# A nanobody against a bacterial acyl carrier protein

At the start of a helix, between an aspartate and a leucine, sat the most distinctive residue of our site: a serine. In acyl carrier proteins, the serine of this motif carries the arm that holds a growing acyl chain. Our target was a bacterial member of that family, and our binder was a 112-residue nanobody.

The target sequence: MNHNEILEQLTPIFAKVFFDESIKISEKTTAADVVGWDSLNHVALISEVENHFNVQFDIDDIVSMKNVGDMVALIQKNVD

The starting nanobody: EVQLVESGGGLVQAGGSLRLSCVASGINAHIGFMAWYRQPPGNERDWVATIFGDRTKYADSVKGRFTVSRDNAKNTLYLQMNSLEPEDTATYYCWDVPGDIWGQGTLVTVSS

Co-folded model of the target and the binder:
């Protein structure tokens, strides 16, 4: 899967977790850019992503994510 | 909005144990994605442990001796420290990772 395909699949996941069907995300999107991105929703977001892509991220990789671009790269690494 | 308060530090002899607490308070305070750091005297903050949902990870220097746990009913994160060594002497901080919020710290002194 390429970056754009992963990003397109992430958008509805973000919409679901943050209750915002009009949400727009990019590789540069951070937690500060998304209303309601707290520690509880962070756990929920990662869980939904792992279920969707059928992967399980290492906690070091989760901690190292600074933006959505890092998440896309991590997904690509684990599905390819 | 979220405030973190650490407690449980003190003076303990090498080989002893302490349990640190980090109480989260404020509107929508959550302890789902938290970390413990420590700052030895005159040094930078070092990572100790992270908890993310049901997953935990520890620095190699504390693995097997320290355990992170939480009590969601009390909105409290714990750090159980066993087999303490003088090198564990530091101010210990809890950190709300997504919110980038730090507690005030609690001092742990381990004497030989």

Every structure and outcome here came from computer prediction, and nothing was measured in an assay. Numbering runs straight along each chain and follows no antibody scheme.

That serine was the target's S39. At the outset, the nanobody's H30 and F33, in CDR1, and P98, in CDR3, gathered around it. From CDR2, F52 lay against the target's H42, V43, I46 and I62, while R55 and K57 paired with the target's acidic E50 and D60. Each mutant was made from the best design so far, which I'll call the working design, and compared with it.

## The loop before the serine and the acidic edge

P98→L was expected to improve binding greatly. At this CDR3 position, proline had touched the target's D38, S39 and H42. Leucine kept those contacts and also reached A31 and W37. Proline's side chain curls back onto its own backbone, whereas leucine's extends outward, so the gain probably came from covering nonpolar surface that had been out of reach. This mutant became the working design.

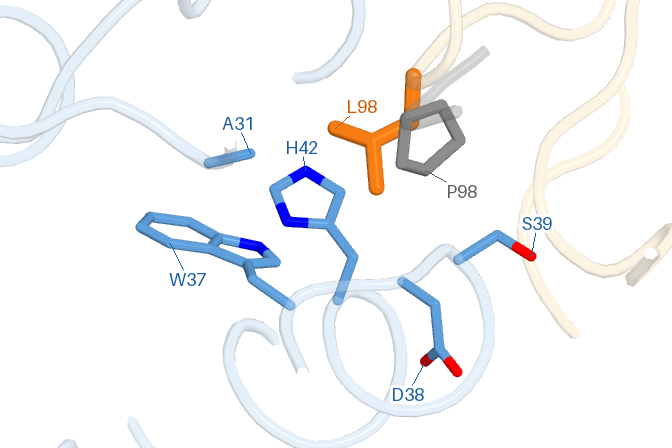
P98→L beside the target's A31, W37, D38, S39 and H42, with the old side chain in gray, the new one in orange and target residues in blue. These views use one predicted model apiece and draw its polar contacts as dashes; some don't hold up in repeat predictions, and the text doesn't count them.

With R55→H, the binder was expected to bind far less tightly. This CDR2 arginine had formed a salt bridge with the target's E50 and a hydrogen bond to the backbone of F57. Histidine is shorter and mostly uncharged at neutral pH, making it a poor substitute in either role. The mutant could not be placed on the target with confidence, so I can't tell you what contacts it might make. R55 stayed.

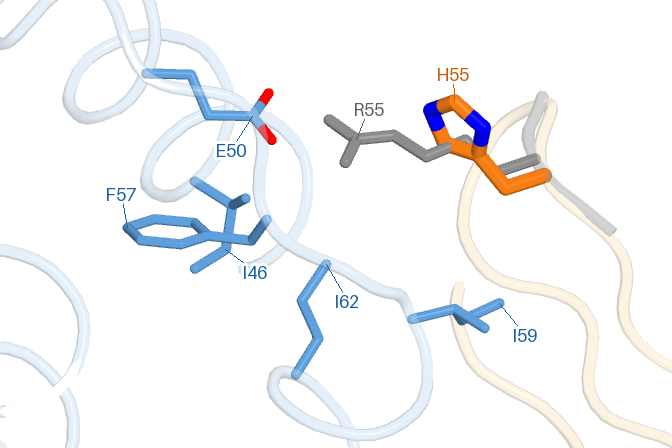
R55→H, shown with the target's I46, E50, F57, I59 and I62.

In the L98→F variant, the predicted interaction with the target was essentially preserved. Phenylalanine touched the same target residues as leucine: A31, W37, D38, S39 and H42. The patch apparently had room for a ring but offered nothing extra for it, and the working design kept leucine.

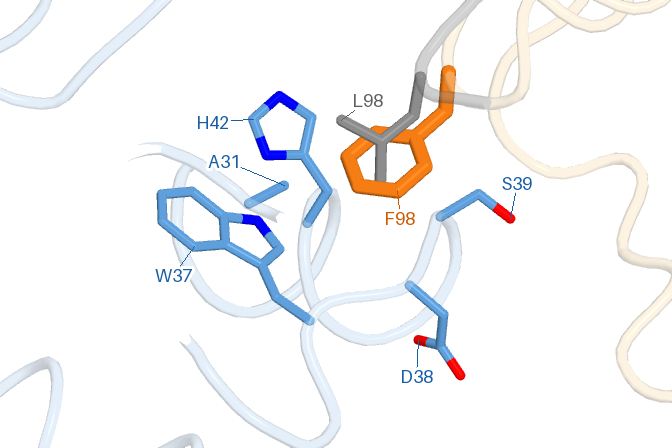
L98→F, shown with the target's A31, W37, D38, S39 and H42.

## Around the serine

F33→L was expected to weaken binding. The CDR1 phenylalanine had rested against the target's H42, I62 and V63, and leucine gave up that packing. The backbone at binder positions 32 and 33 now hydrogen-bonded to S39, and the binder's V97 met V63, but these additions evidently did not make up for the ring. F33 was retained.

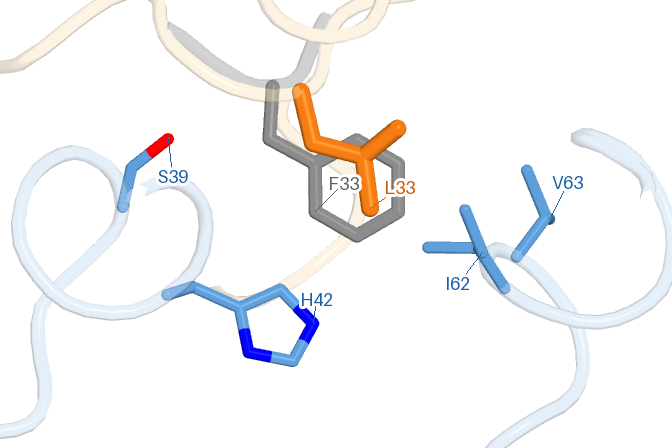
F33→L, shown with the target's S39, H42, I62 and V63.

With G32→D, the binder was expected to bind more tightly. Glycine, one step earlier in CDR1, had only grazed the target's S39 and V43. Aspartate settled against S39 and L40. It made no salt bridge, so the benefit may simply have come from filling a gap, although the start of a helix is also generally a comfortable place for a negative charge. The working design now carried P98→L + G32→D.

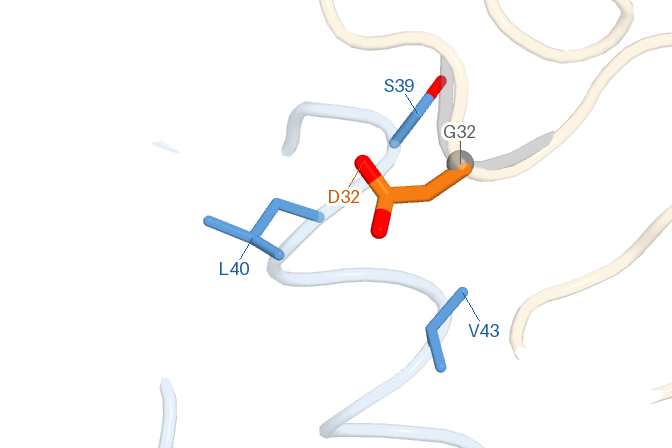
G32→D, shown with the target's S39, L40 and V43.

In the L98→I variant, the predicted interaction was weakened. In the updated working design, leucine lay against the target's A31, W37, D38 and H42. Isoleucine picked up S39, as did the binder's F33 and D96, but it lost A31. The two side chains have the same atoms, with isoleucine branching closer to the backbone. Since both leucine and phenylalanine had reached A31, that reach seemed to matter, and L98 remained.

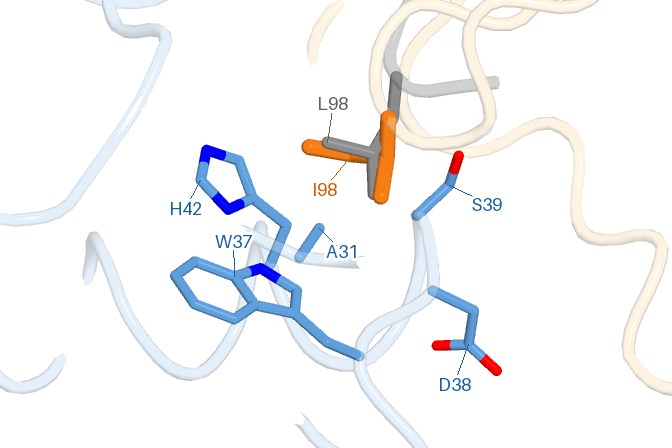
L98→I, shown with the target's A31, W37, D38, S39 and H42.

## The nonpolar face between the helices

F52→Y was expected to weaken binding severely. The CDR2 phenylalanine sat among the target's H42, V43, I46, I59 and I62. Tyrosine kept all of them and added a hydrogen bond to the backbone of H42, so the contacts alone did not explain the loss. One possibility is that burying a hydroxyl in such greasy surroundings cost more than the new bond returned. We kept F52.

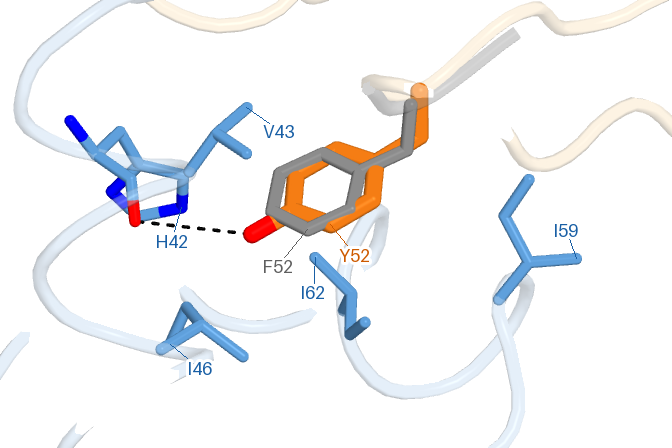
F52→Y, shown with the target's H42, V43, I46, I59 and I62.

With G53→F, the binder was expected to bind less tightly. This neighboring glycine had just brushed the target's V43, and phenylalanine made proper contact with it. However, the binder's D32 lost its hold on S39 and L40. The added bulk may have nudged CDR1 out of place, or the CDR2 turn may have needed glycine's flexibility. Glycine stayed.

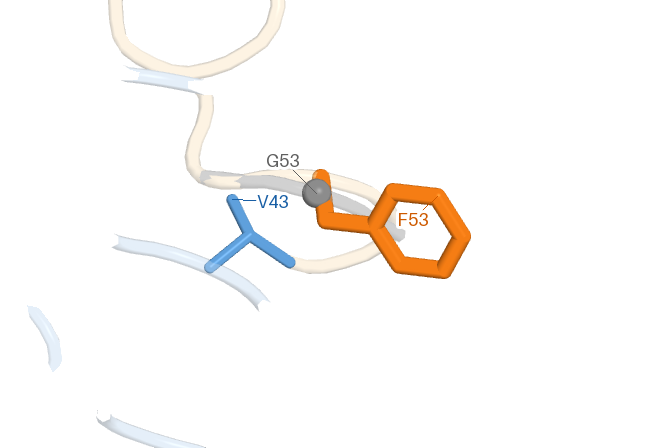
G53→F, shown with the target's V43.

In the F33→V variant, the predicted interaction was greatly weakened. Where the CDR1 ring had spanned the target's H42, I62 and V63, valine touched only S39. Valine is hydrophobic too, but like leucine it presumably lacked the length and broad face to bridge that surface. The change was dropped.

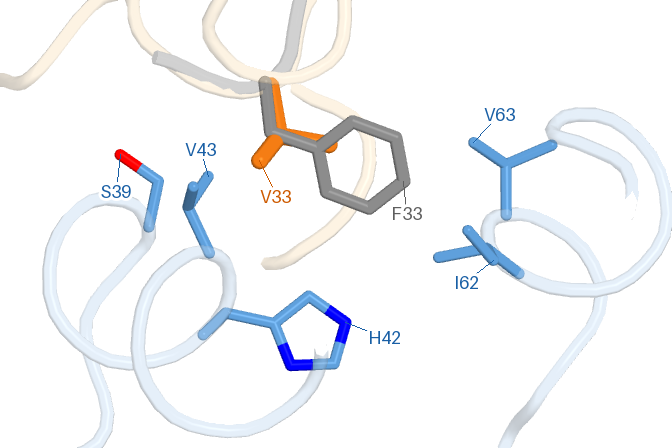
F33→V, shown with the target's S39, H42, V43, I62 and V63.

## Where CDR3 meets CDR1

W95→A was expected to weaken binding sharply. This CDR3 tryptophan had only skimmed the target's V63, and alanine made no lasting contact. Look at the neighbors, though: the binder's D96 gained a hydrogen bond to S39, while F33 lost its packing against I62. I would infer that the tryptophan worked mainly as a support, holding F33 in position. It was kept.

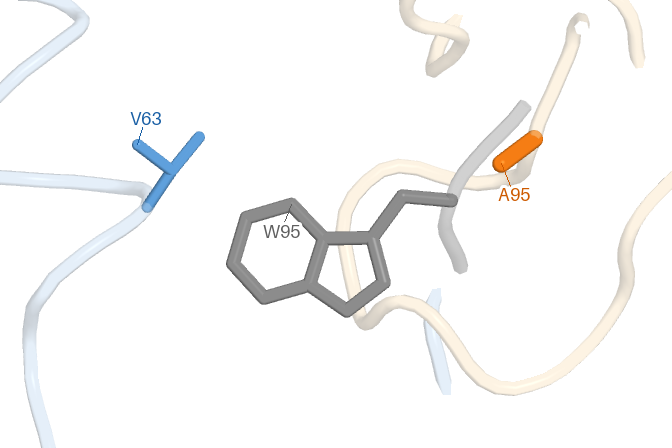
W95→A, shown with the target's V63.

With D96→P, the binder was expected to bind much less tightly. Neither residue made steady contact with the target from this CDR3 position, but the binder's L98 came away from A31 and W37. Proline restricts the backbone, and it probably reshaped the loop that presented the leucine. D96 stayed in the working design.

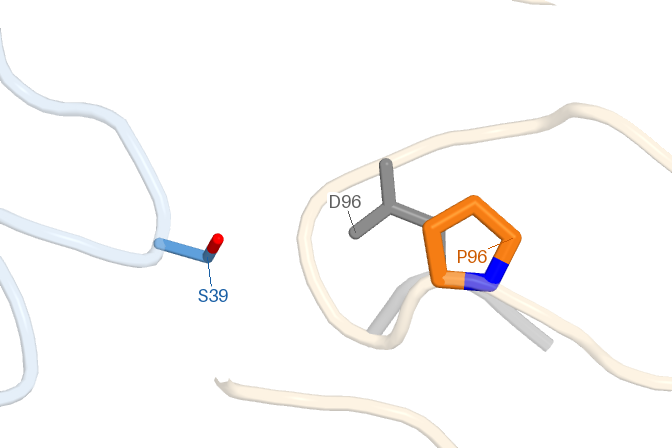
D96→P, shown with the target's S39.

In the F33→L variant, made this time with D32 present, the predicted interaction was greatly weakened. Phenylalanine's packing on the target's H42, I62 and V63 gave way to glancing contacts with S39, H42 and V63. The backbone hydrogen bonds of the earlier leucine mutant did not appear, which may explain the steeper loss. In both backgrounds the ring was preferred, and it stayed.

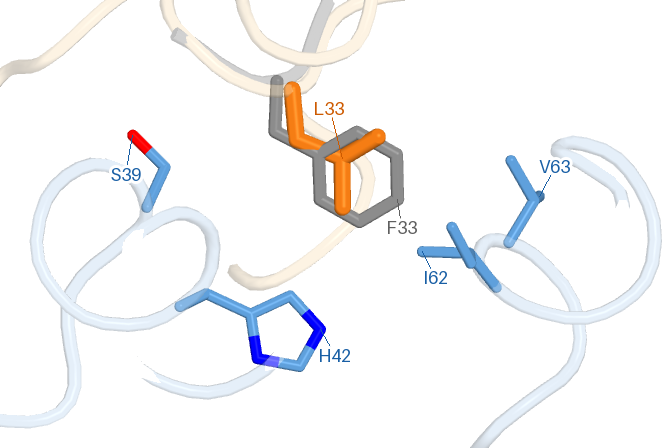
F33→L in the design carrying D32, shown with the target's S39, H42, I62 and V63.

L98→R was expected to reduce binding substantially. You might imagine an arginine in CDR3 pairing with the target's D38, but no such salt bridge formed. It touched S39 and H42 and gave up leucine's contacts with A31, W37 and D38. Length alone was apparently not enough, and a charged tip seemed ill suited to this partly nonpolar patch. Leucine was retained.

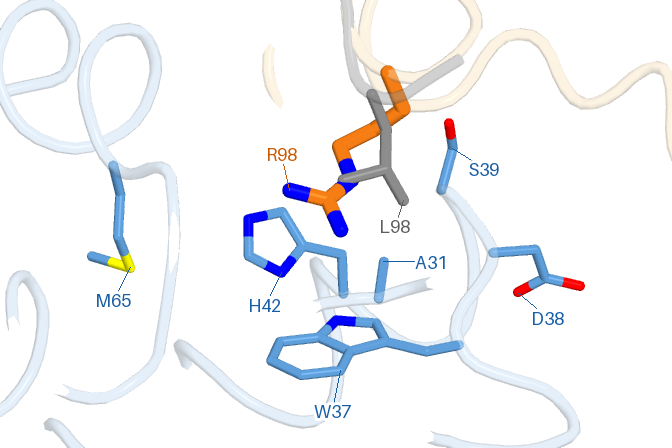
L98→R, shown with the target's A31, W37, D38, S39, H42 and M65.

## The polar rim

With R55→K, the binder was expected to bind less tightly. Lysine preserved this CDR2 position's salt bridge to the target's E50 and its hydrogen bond to the F57 backbone, and it also touched I62. Those contacts did not account for the decline. Arginine's broad, flat charged group may serve both partners with better geometry, which would also fit lysine faring better than histidine. R55 was kept.

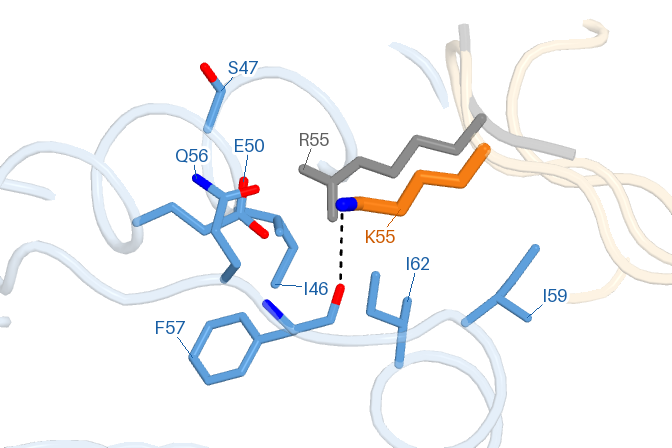
R55→K, shown with the target's I46, S47, E50, Q56, F57, I59 and I62.

In the K57→R variant, the predicted interaction was weakened. In the working design, this CDR2 lysine formed salt bridges with the target's D58 and D60 and lay against I59 and D60. Arginine kept the salt bridges and the I59 contact but no longer packed on D60. That small difference suggested, without proving, that the slimmer lysine fitted better, and it remained.

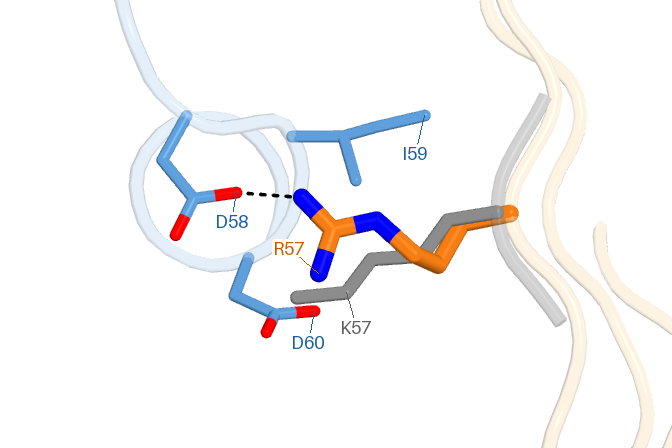
K57→R, shown with the target's D58, I59 and D60.

N28→S was expected to leave binding about as it was. This CDR1 asparagine had made only a faint contact with the target's D38, and serine made no persistent one. There was probably little to lose at the fringe of the site, and the working design kept N28.

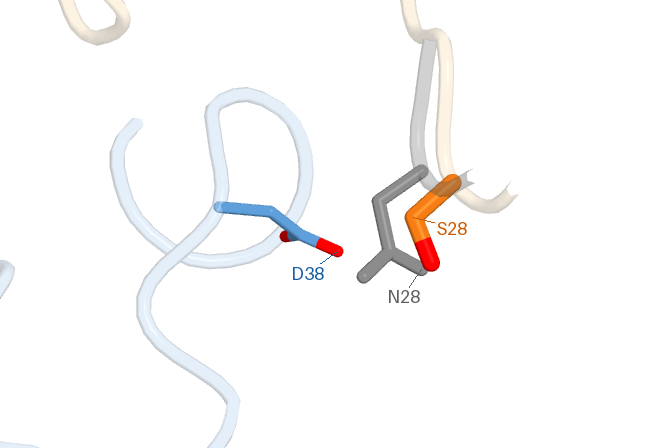
N28→S, shown with the target's D38.

## The whole interface

The best design overall was the starting nanobody with P98→L + G32→D. It was predicted to bind far more tightly than the start, with a confidently modelled interface.

Its sequence: EVQLVESGGGLVQAGGSLRLSCVASGINAHIDFMAWYRQPPGNERDWVATIFGDRTKYADSVKGRFTVSRDNAKNTLYLQMNSLEPEDTATYYCWDVLGDIWGQGTLVTVSS

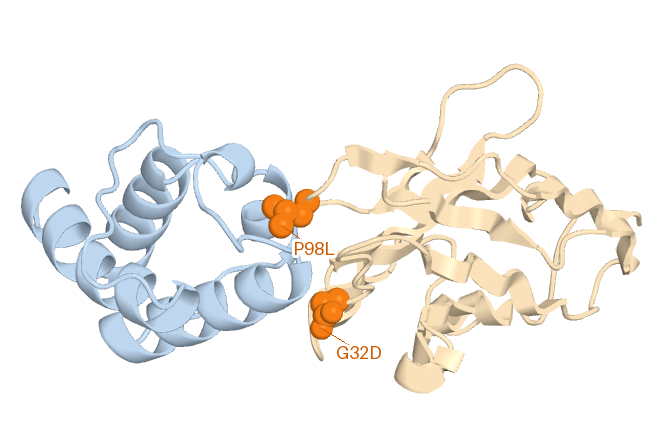
The whole final complex, with the target in pale blue, the binder in pale orange and the side chains that differ from the start as orange spheres.

So what did this target want? The predictions favored phenylalanines at binder positions 33 and 52, covering the face formed by the target's H42, V43, I46, I59, I62 and V63. At 98 they favored a nonpolar side chain that reached A31 and W37, either leucine or phenylalanine. At 32 they preferred aspartate to glycine, resting against S39 and L40. Along the acidic edge, they favored arginine at 55 for E50 and the F57 backbone, and lysine at 57 for D58 and D60. The binder's H30 and T50 also touched the target but were never varied.

The predictions argued against smaller aliphatic residues at 33, a hydroxyl on the ring at 52, bulk at 53, isoleucine or arginine at 98, and swapping one basic residue for another at 55 or 57. They also favored leaving W95 and D96 alone, since both appeared to position the side chains that did the packing, despite hardly meeting the target themselves.